# Fitting a minibinder to sesame caffeic acid 3-O-methyltransferase

How do you cover a surface that is greasy in some places and charged in others? Our site on caffeic acid 3-O-methyltransferase from Sesamum offers helices rich in leucine, valine and alanine, with acids and arginines close by. A binder has to bury the hydrocarbon while leaving the charges either water or a partner.

All the structures and binding outcomes here come from computer prediction; none is measured.

The target: MENMHQSNSNDNYKHGEDDEAGVLALAACVSHVFPMAMDAAIQLDLFQIIAKAGSGAQLSPSDIVSQLPTSNEGAAAVLDSLLRLLATHSLLTCSVSRLESGGIERRYGLAPAGKFFVGDENGVSFVQLQGPVSLLAKSEYSMKDAILEGGNFTEKLYGKSTYELLISKPEN

The starting minibinder, 84 residues long: MEDLTEEEIEQLIQVREYLIRAMNIYVFLDVILGDEELAEKIFKKMLKIALRKYKDNPRARELIKEQFEMVFGDDDEEFEKLAQ

Modelled complex:
Amino acid sequence: MENMHQSNSNDNYKHGEDDEAGVLALAACVSHVFPMAMDAAIQLDLFQIIAKAGSGAQLSPSDIVSQLPTSNEGAAAVLDSLLRLLATHSLLTCSVSRLESGGIERRYGLAPAGKFFVGDENGVSFVQLQGPVSLLAKSEYSMKDAILEGGNFTEKLYGKSTYELLISKPEN
Amino acid sequence: MEDLTEEEIEQLIQVREYLIRAMNIYVFLDVILGDEELAEKIFKKMLKIALRKYKDNPRARELIKEQFEMVFGDDDEEFEKLAQ
């Protein structure tokens, strides 16, 4: 189809409106990527790793990977994308410099909001609140099932003990 | 900051939310689909749309440029091409 007729048939009057609508539709499809990134950051203890480097520390993805139990040579690149997302959400700071090779190095520190995910002397932080919420998201029972089948959605999906944890210990 | 109109402040809120969406899309395309080239192409397109929409708000332009530099580094020539 792309080779049949490449004349500019209907691009002129729709490009701006279709572009914006397409972006909105794509954003709707992928809006859950941040919860996925937060879950990974919590499981990997990233906020604590950065905090332990000291006040004001700025760590590269390679600095952080060196503290993770992995030999994946691609880990730093994937982590860098996750860290940029956290920085865009104002949980981390990001500084950028250009390498002699022409590439880019990003370094990350804690932003004020990110400090809420670092454990205090008792290990208490927003990580404890986010953890139960992340477990709730992993259920096989879906919002579709709640609509079609009904019932006590929260208890059925997450079990009574998980539901009671979610509503009983908010550390805000 | 104190010299910003109510409209300009509202626009800054809108830009931040838009940039969050742009980075969500970037990370999905790059990490989940494994297509960094597409992620960069879509991201640049989204930044160009925002630069056009908020062309009269210098603070909004600063936010967009910061996000551009986070992804591509300090490259004023490339950024100005998007800002046209």

Each trial makes replacements in the best design so far, which we call the template, and is compared with it. Residues belong to the binder unless marked as the target's.

## The face of helix 1

Trial 1 is I25V, and predicted affinity is higher. Valine rests against target Leu26 and Ala27, just as isoleucine does. Elsewhere, Tyr18 now meets target Leu24, and Lys53 forms a salt bridge with target Glu20. Perhaps the smaller side chain lets the helices settle closer. This becomes the template.

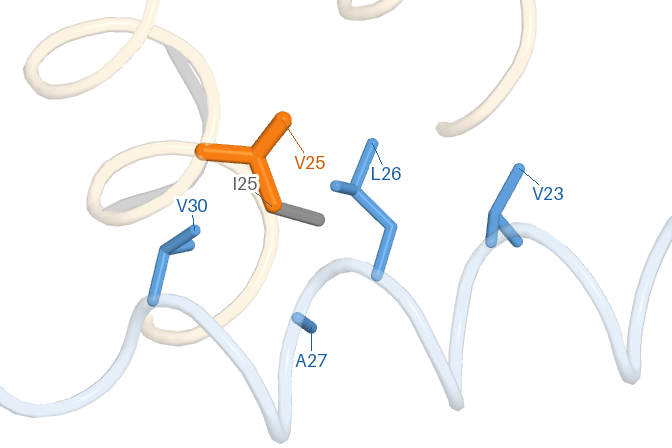
I25V, with the old side chain in gray, the new one in orange, and target Val23, Leu26, Ala27 and Val30 in blue. Dashes in these pictures mark polar contacts in a single prediction; the description keeps to bonds found in a majority of the models.

Trial 2, N24T, leaves predicted affinity about the same. Threonine keeps asparagine's contact with target Val33 and adds target Val30, while Phe28 also reaches target Val33. A methyl group suits these valines, but the extra contact brings no evident benefit, and the template stays.

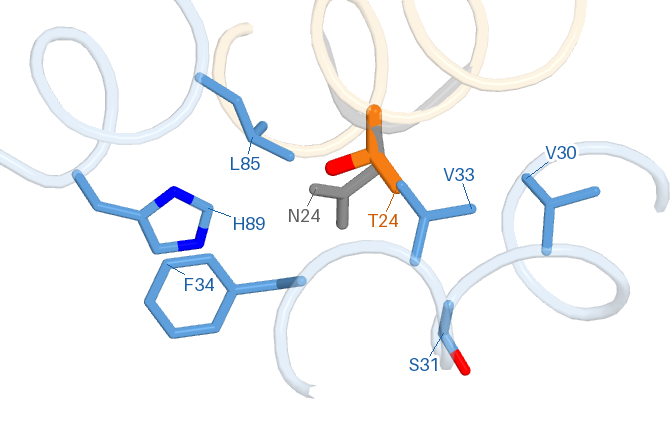
N24T among target Val30, Val33, Phe34 and His89.

Trial 3 pairs V31F with D75V, and the modelled interaction gets weaker. Position 31 touches target Val78 with either side chain, and loop position 75 still only grazes target Arg98. But Met23 loses target Arg84, and hydrogen bonds disappear between Asp30 and target Ser81 and between Asp74 and target Arg98. The bulky ring may displace its neighbours, though we cannot separate the replacements.

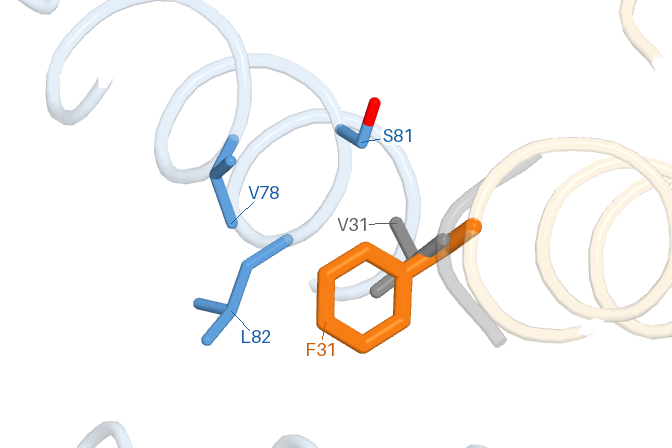
V31F beside target Val78, Ser81 and Leu82.

In trial 4, M23Y and V25I, predicted affinity decreases sharply. In the template, Met23 lies against target Arg84, Leu85 and Thr88, and Val25 against target Leu26 and Ala27. The variant cannot be placed reliably, so we have no new contacts to read. Since the starting design accommodates Ile25, the rigid tyrosine is the likelier culprit.

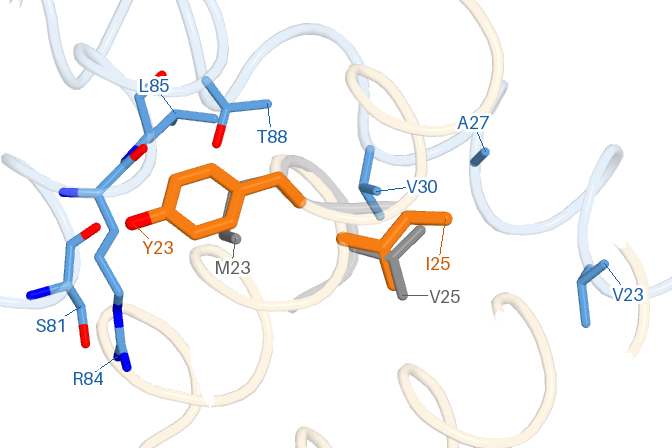
M23Y and V25I laid onto the template's pose, with target Ala27, Val30, Arg84, Leu85 and Thr88.

## Helices 1 and 2 along the target's acid-tipped helix

Trial 5, F28V with I49L, is predicted to diminish binding. Val28 keeps the ring's contact with target Val30 and adds target Val33. On helix 2, Ile49 spans target Asp19, Glu20 and Val23, whereas leucine reaches only the valine. Asp74 also loses its backbone hydrogen bond with target Arg98. Altered branching at 49, lost bulk at 28, or both may be responsible.

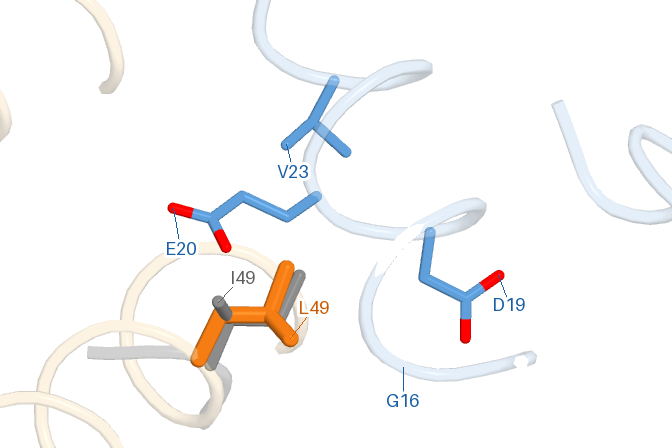
I49L facing target Asp19, Glu20 and Val23.

With Y18M and V25F, trial 6 is much less likely to bind, by the model. These helix 1 positions normally cover target Leu24, Leu26 and Ala27, but now no trustworthy arrangement emerges. Crowding at 25 would fit trial 1, although losing the ring at 18 could matter too.

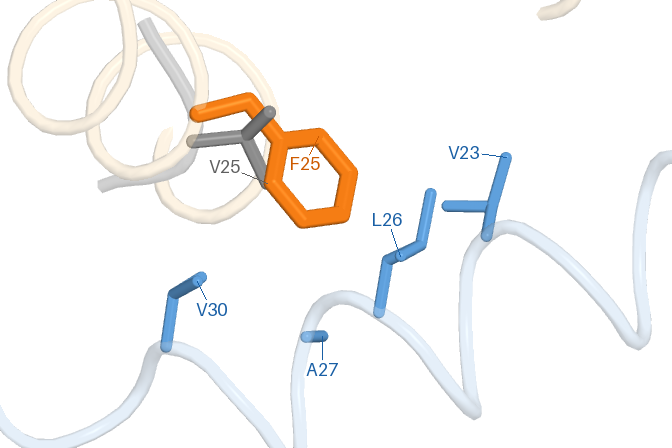
V25F with target Val23, Leu26, Ala27 and Val30.

Trial 7 brings I49P and D75E; predicted affinity is lower. Glu75 makes a salt bridge to target Arg98, which aspartate hardly reaches. Proline, however, keeps only target Asp19, while Lys45 stops packing against that residue and Asp74 loses its bond to target Arg98. Proline lacks a backbone amide hydrogen and probably disturbs helix 2.

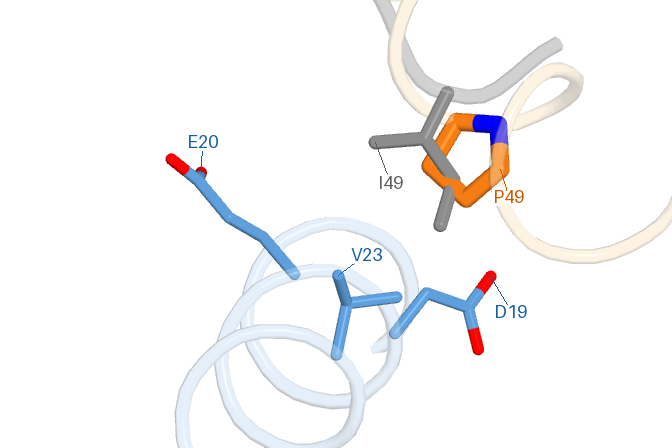
I49P next to target Asp19, Glu20 and Val23.

## Helix 1 between the target's helices

Trial 8, I20K with I32F, is predicted to boost binding. Lysine preserves isoleucine's contact with target His89, plausibly through its hydrocarbon stem. Phe32 settles onto target Met36, which isoleucine only brushes, and aromatic rings pair well with methionine. Phe28 gains target Val33 as Asn24 loses it, and Gln67 now packs against target Thr88. Neither replacement can claim sole credit, and both enter the template.

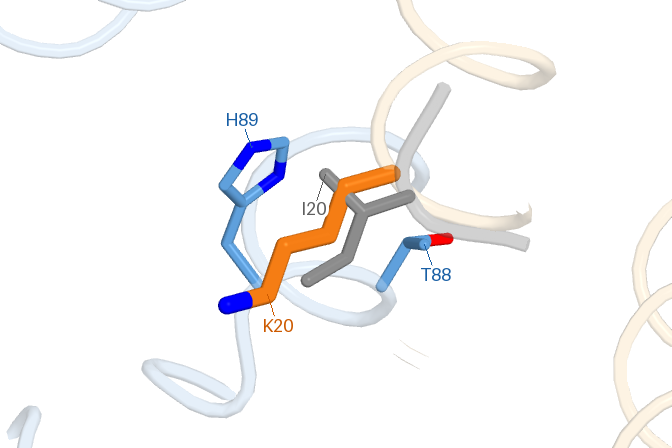
I20K near target Thr88 and His89.

Trial 9 combines K20E, V25Q and K41P, and the modelled interaction gets far weaker. Glu20 adds target Thr88 to the contact with target His89, and Gln25 trades target Ala27 for target Val30. Despite some other gains, Tyr18, Val27 and Lys45 all lose packing. Position 41 has no lasting target contact either way. Proline there may distort helix 2, or glutamine may be too long for position 25.

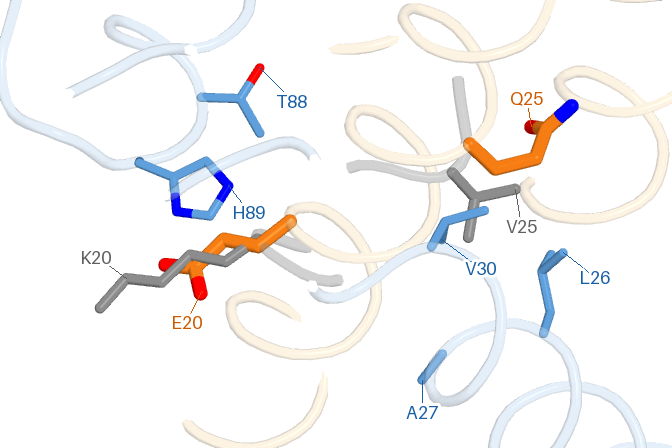
V25Q and K20E with target Leu26, Ala27, Val30, Thr88 and His89.

Trial 10 makes M23Q, N24T and V25T, and predicted affinity increases. Gln23 retains methionine's packing against target Arg84, Leu85 and Thr88 and adds a hydrogen bond to the arginine. Thr24 sits on target Val30 and Val33, which asparagine merely skims. Thr25 keeps target Leu26 but releases target Ala27, and Asp30 loses its bond to target Ser81. The glutamine's bond is an attractive explanation, since N24T alone was neutral earlier, but it is not isolated. All three go forward.

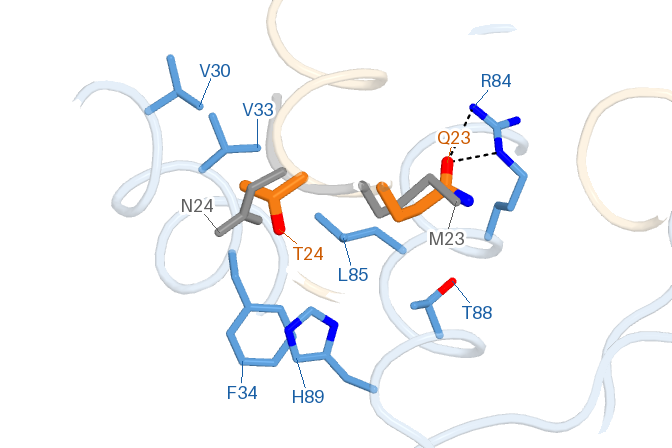
N24T and M23Q amid target Val30, Val33, Arg84, Leu85 and Thr88.

## Helix 3 and its neighbours

For trial 11, D30I, R52K and M70Q, predicted affinity decreases. Position 30 remains in glancing contact with target Ser81, and position 52, on helix 2, stays clear of the interface. On helix 3, Met70 lies across target Arg84, Ala87 and Cys94. Glutamine keeps only the cysteine and a backbone hydrogen bond with target Arg106, suggesting that this patch prefers a nonpolar chain.

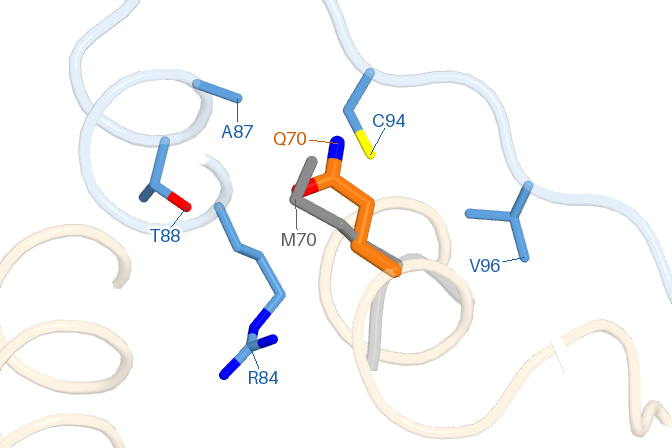
M70Q beside target Arg84, Ala87 and Cys94.

Trial 12 introduces F32L, I49Q and Q67H, and predicted affinity is much lower. Leu32 holds target Met36 but drops target Val33. Gln49 holds target Glu20 but drops target Val23. His67 touches target Thr88 without glutamine's hydrogen bond. The Lys53 salt bridge also goes, so losses probably accumulate across the helices.

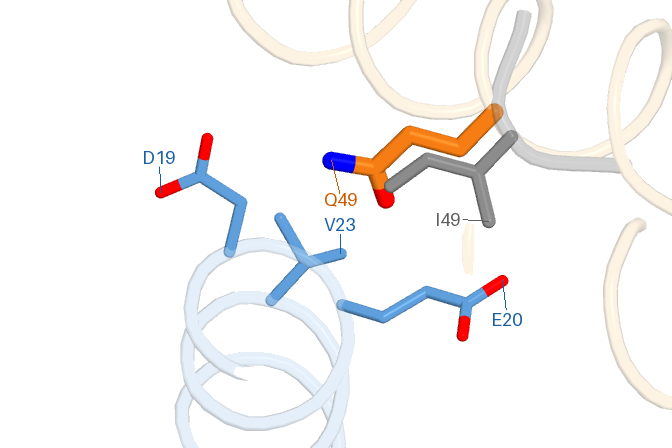
I49Q opposite target Asp19, Glu20 and Val23.

Trial 13, T25M with M70A, is predicted to diminish binding greatly. Met25 extends beyond target Leu26 to target Ala27 and Val30, and Asp30 regains its bond to target Ser81. Ala70 keeps target Arg84 and its backbone bond but loses target Ala87 and Cys94. A gap at 70 and crowding at 25 are both plausible: touching more need not mean fitting better.

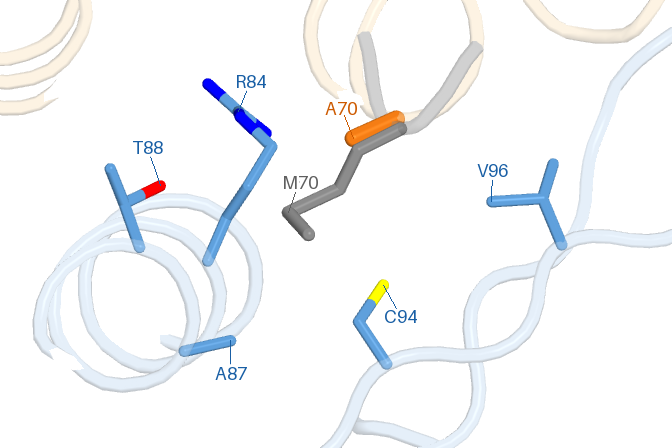
M70A with target Arg84, Ala87 and Cys94.

## The central helix and the loops

Trial 14 makes R21E, Q23M and T24D, and the modelled interaction gets much weaker. Position 21 still touches target Ala27, while Met23 keeps its packing but forfeits the hydrogen bond to target Arg84. Asp24 leaves target Val30 and Val33 to bond with target His89. Tyr18 and Lys45 lose packing too. Stripping water from a carboxylate in this greasy neighbourhood may cost more than the new bond repays.

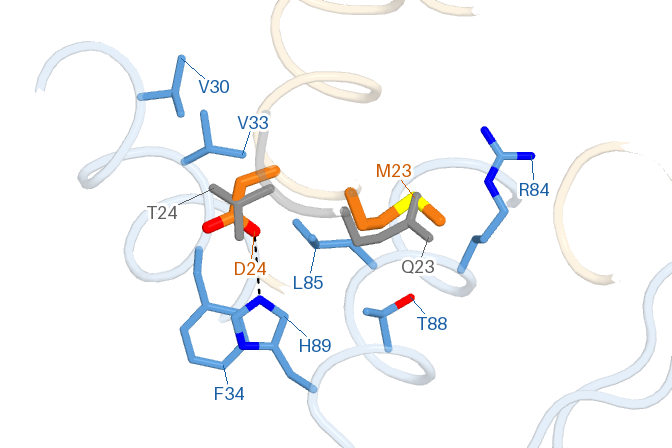
T24D and Q23M among target Val30, Val33, Arg84 and His89.

Trial 15 is K55R, with essentially no change in predicted affinity. This loop position keeps its positive charge, and neither side chain engages the target consistently. The template retains lysine.

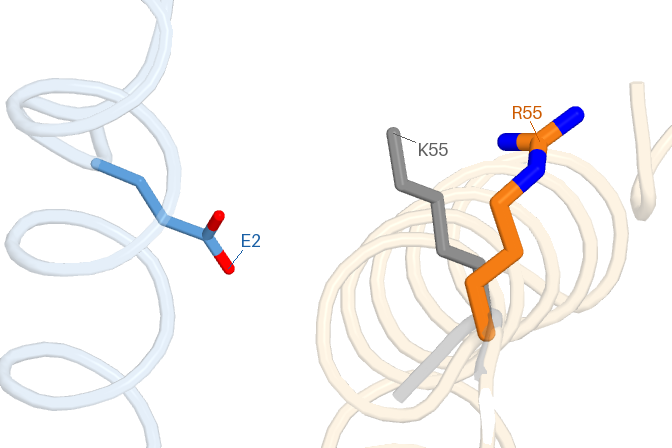
K55R shown with target Glu2.

With E7Q and G73E, trial 16 is far less likely to bind, by the model. Position 7, on helix 1, makes no persistent contact in either form. In the loop after helix 3, Gly73 skims the target's strands, whereas glutamate presses against target Gly103 and Ile104. Meanwhile Gln23 loses its bond to target Arg84, Met70 slips off that arginine, and Gln67 stops packing against target Thr88. The loop may need glycine's small size or flexibility.

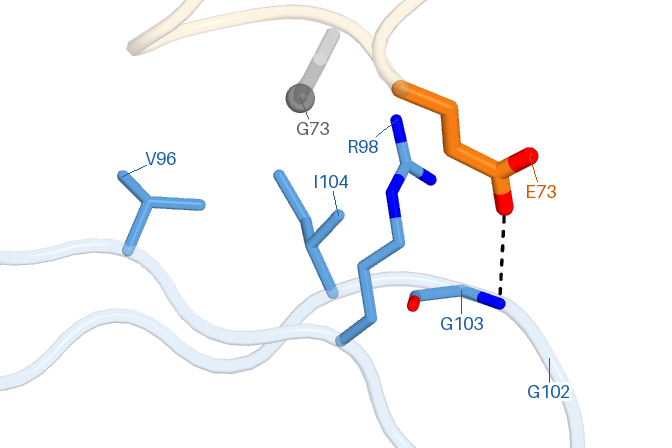
G73E near target Val96, Arg98, Gly103 and Ile104.

Trial 17 pairs R21K with F28Y, and the modelled interaction gets stronger. On helix 1, position 21 still meets target Ala27, and position 28 still covers target Val30 and Val33. Charge and ring are both conserved, and the contacts do not explain the gain. Both replacements are kept.

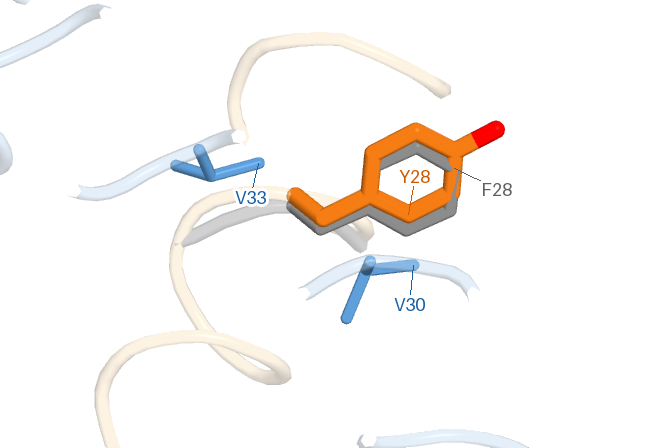
F28Y against target Val30 and Val33.

## The whole interface

Trial 17 gives the best design overall, with a confidently modelled interface and far higher predicted affinity than the start. It carries I20K, R21K, M23Q, N24T, I25T, F28Y and I32F.

Its sequence: MEDLTEEEIEQLIQVREYLKKAQTTYVYLDVFLGDEELAEKIFKKMLKIALRKYKDNPRARELIKEQFEMVFGDDDEEFEKLAQ

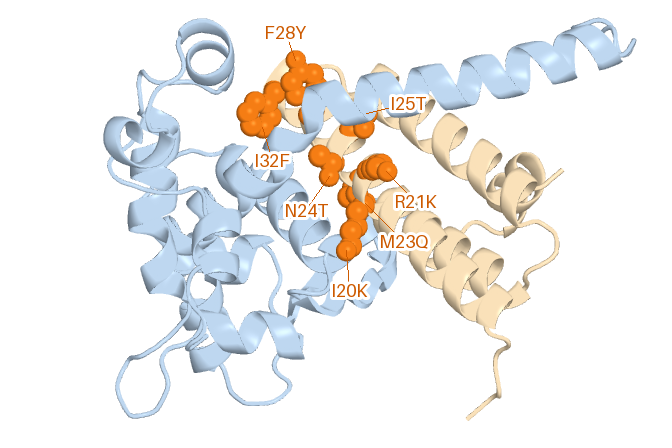
The final complex, with the target pale blue, the binder pale orange, and side chains that differ from the start as orange spheres.

So what does this target want? Along helix 1, the predictions favor small, branched side chains at 24 and 25, against the target's Leu26, Val30 and Val33, with aromatic rings at 18, 28 and 32. They favor a glutamine at 23 that both packs and hydrogen-bonds with target Arg84, and they accommodate lysines at 20 and 21.

On helix 2, the favored arrangement puts Ile49 over target Val23, with Lys45 and Lys53 paired to target Asp19 and Glu20. On helix 3, it has Gln67 bonded to target Thr88 and a long, nonpolar Met70 reaching target Ala87 and Cys94, while backbone hydrogen bonds engage target Arg98 and Arg106.

The predictions disfavor designs with long or bulky residues at 25, rings at 23 or 31, acids at 20, 21, 24 or 73, prolines in helix 2, and short or polar replacements at 70. Most of these preferences are inferred from combined replacements; the most direct evidence is for valine over isoleucine at 25.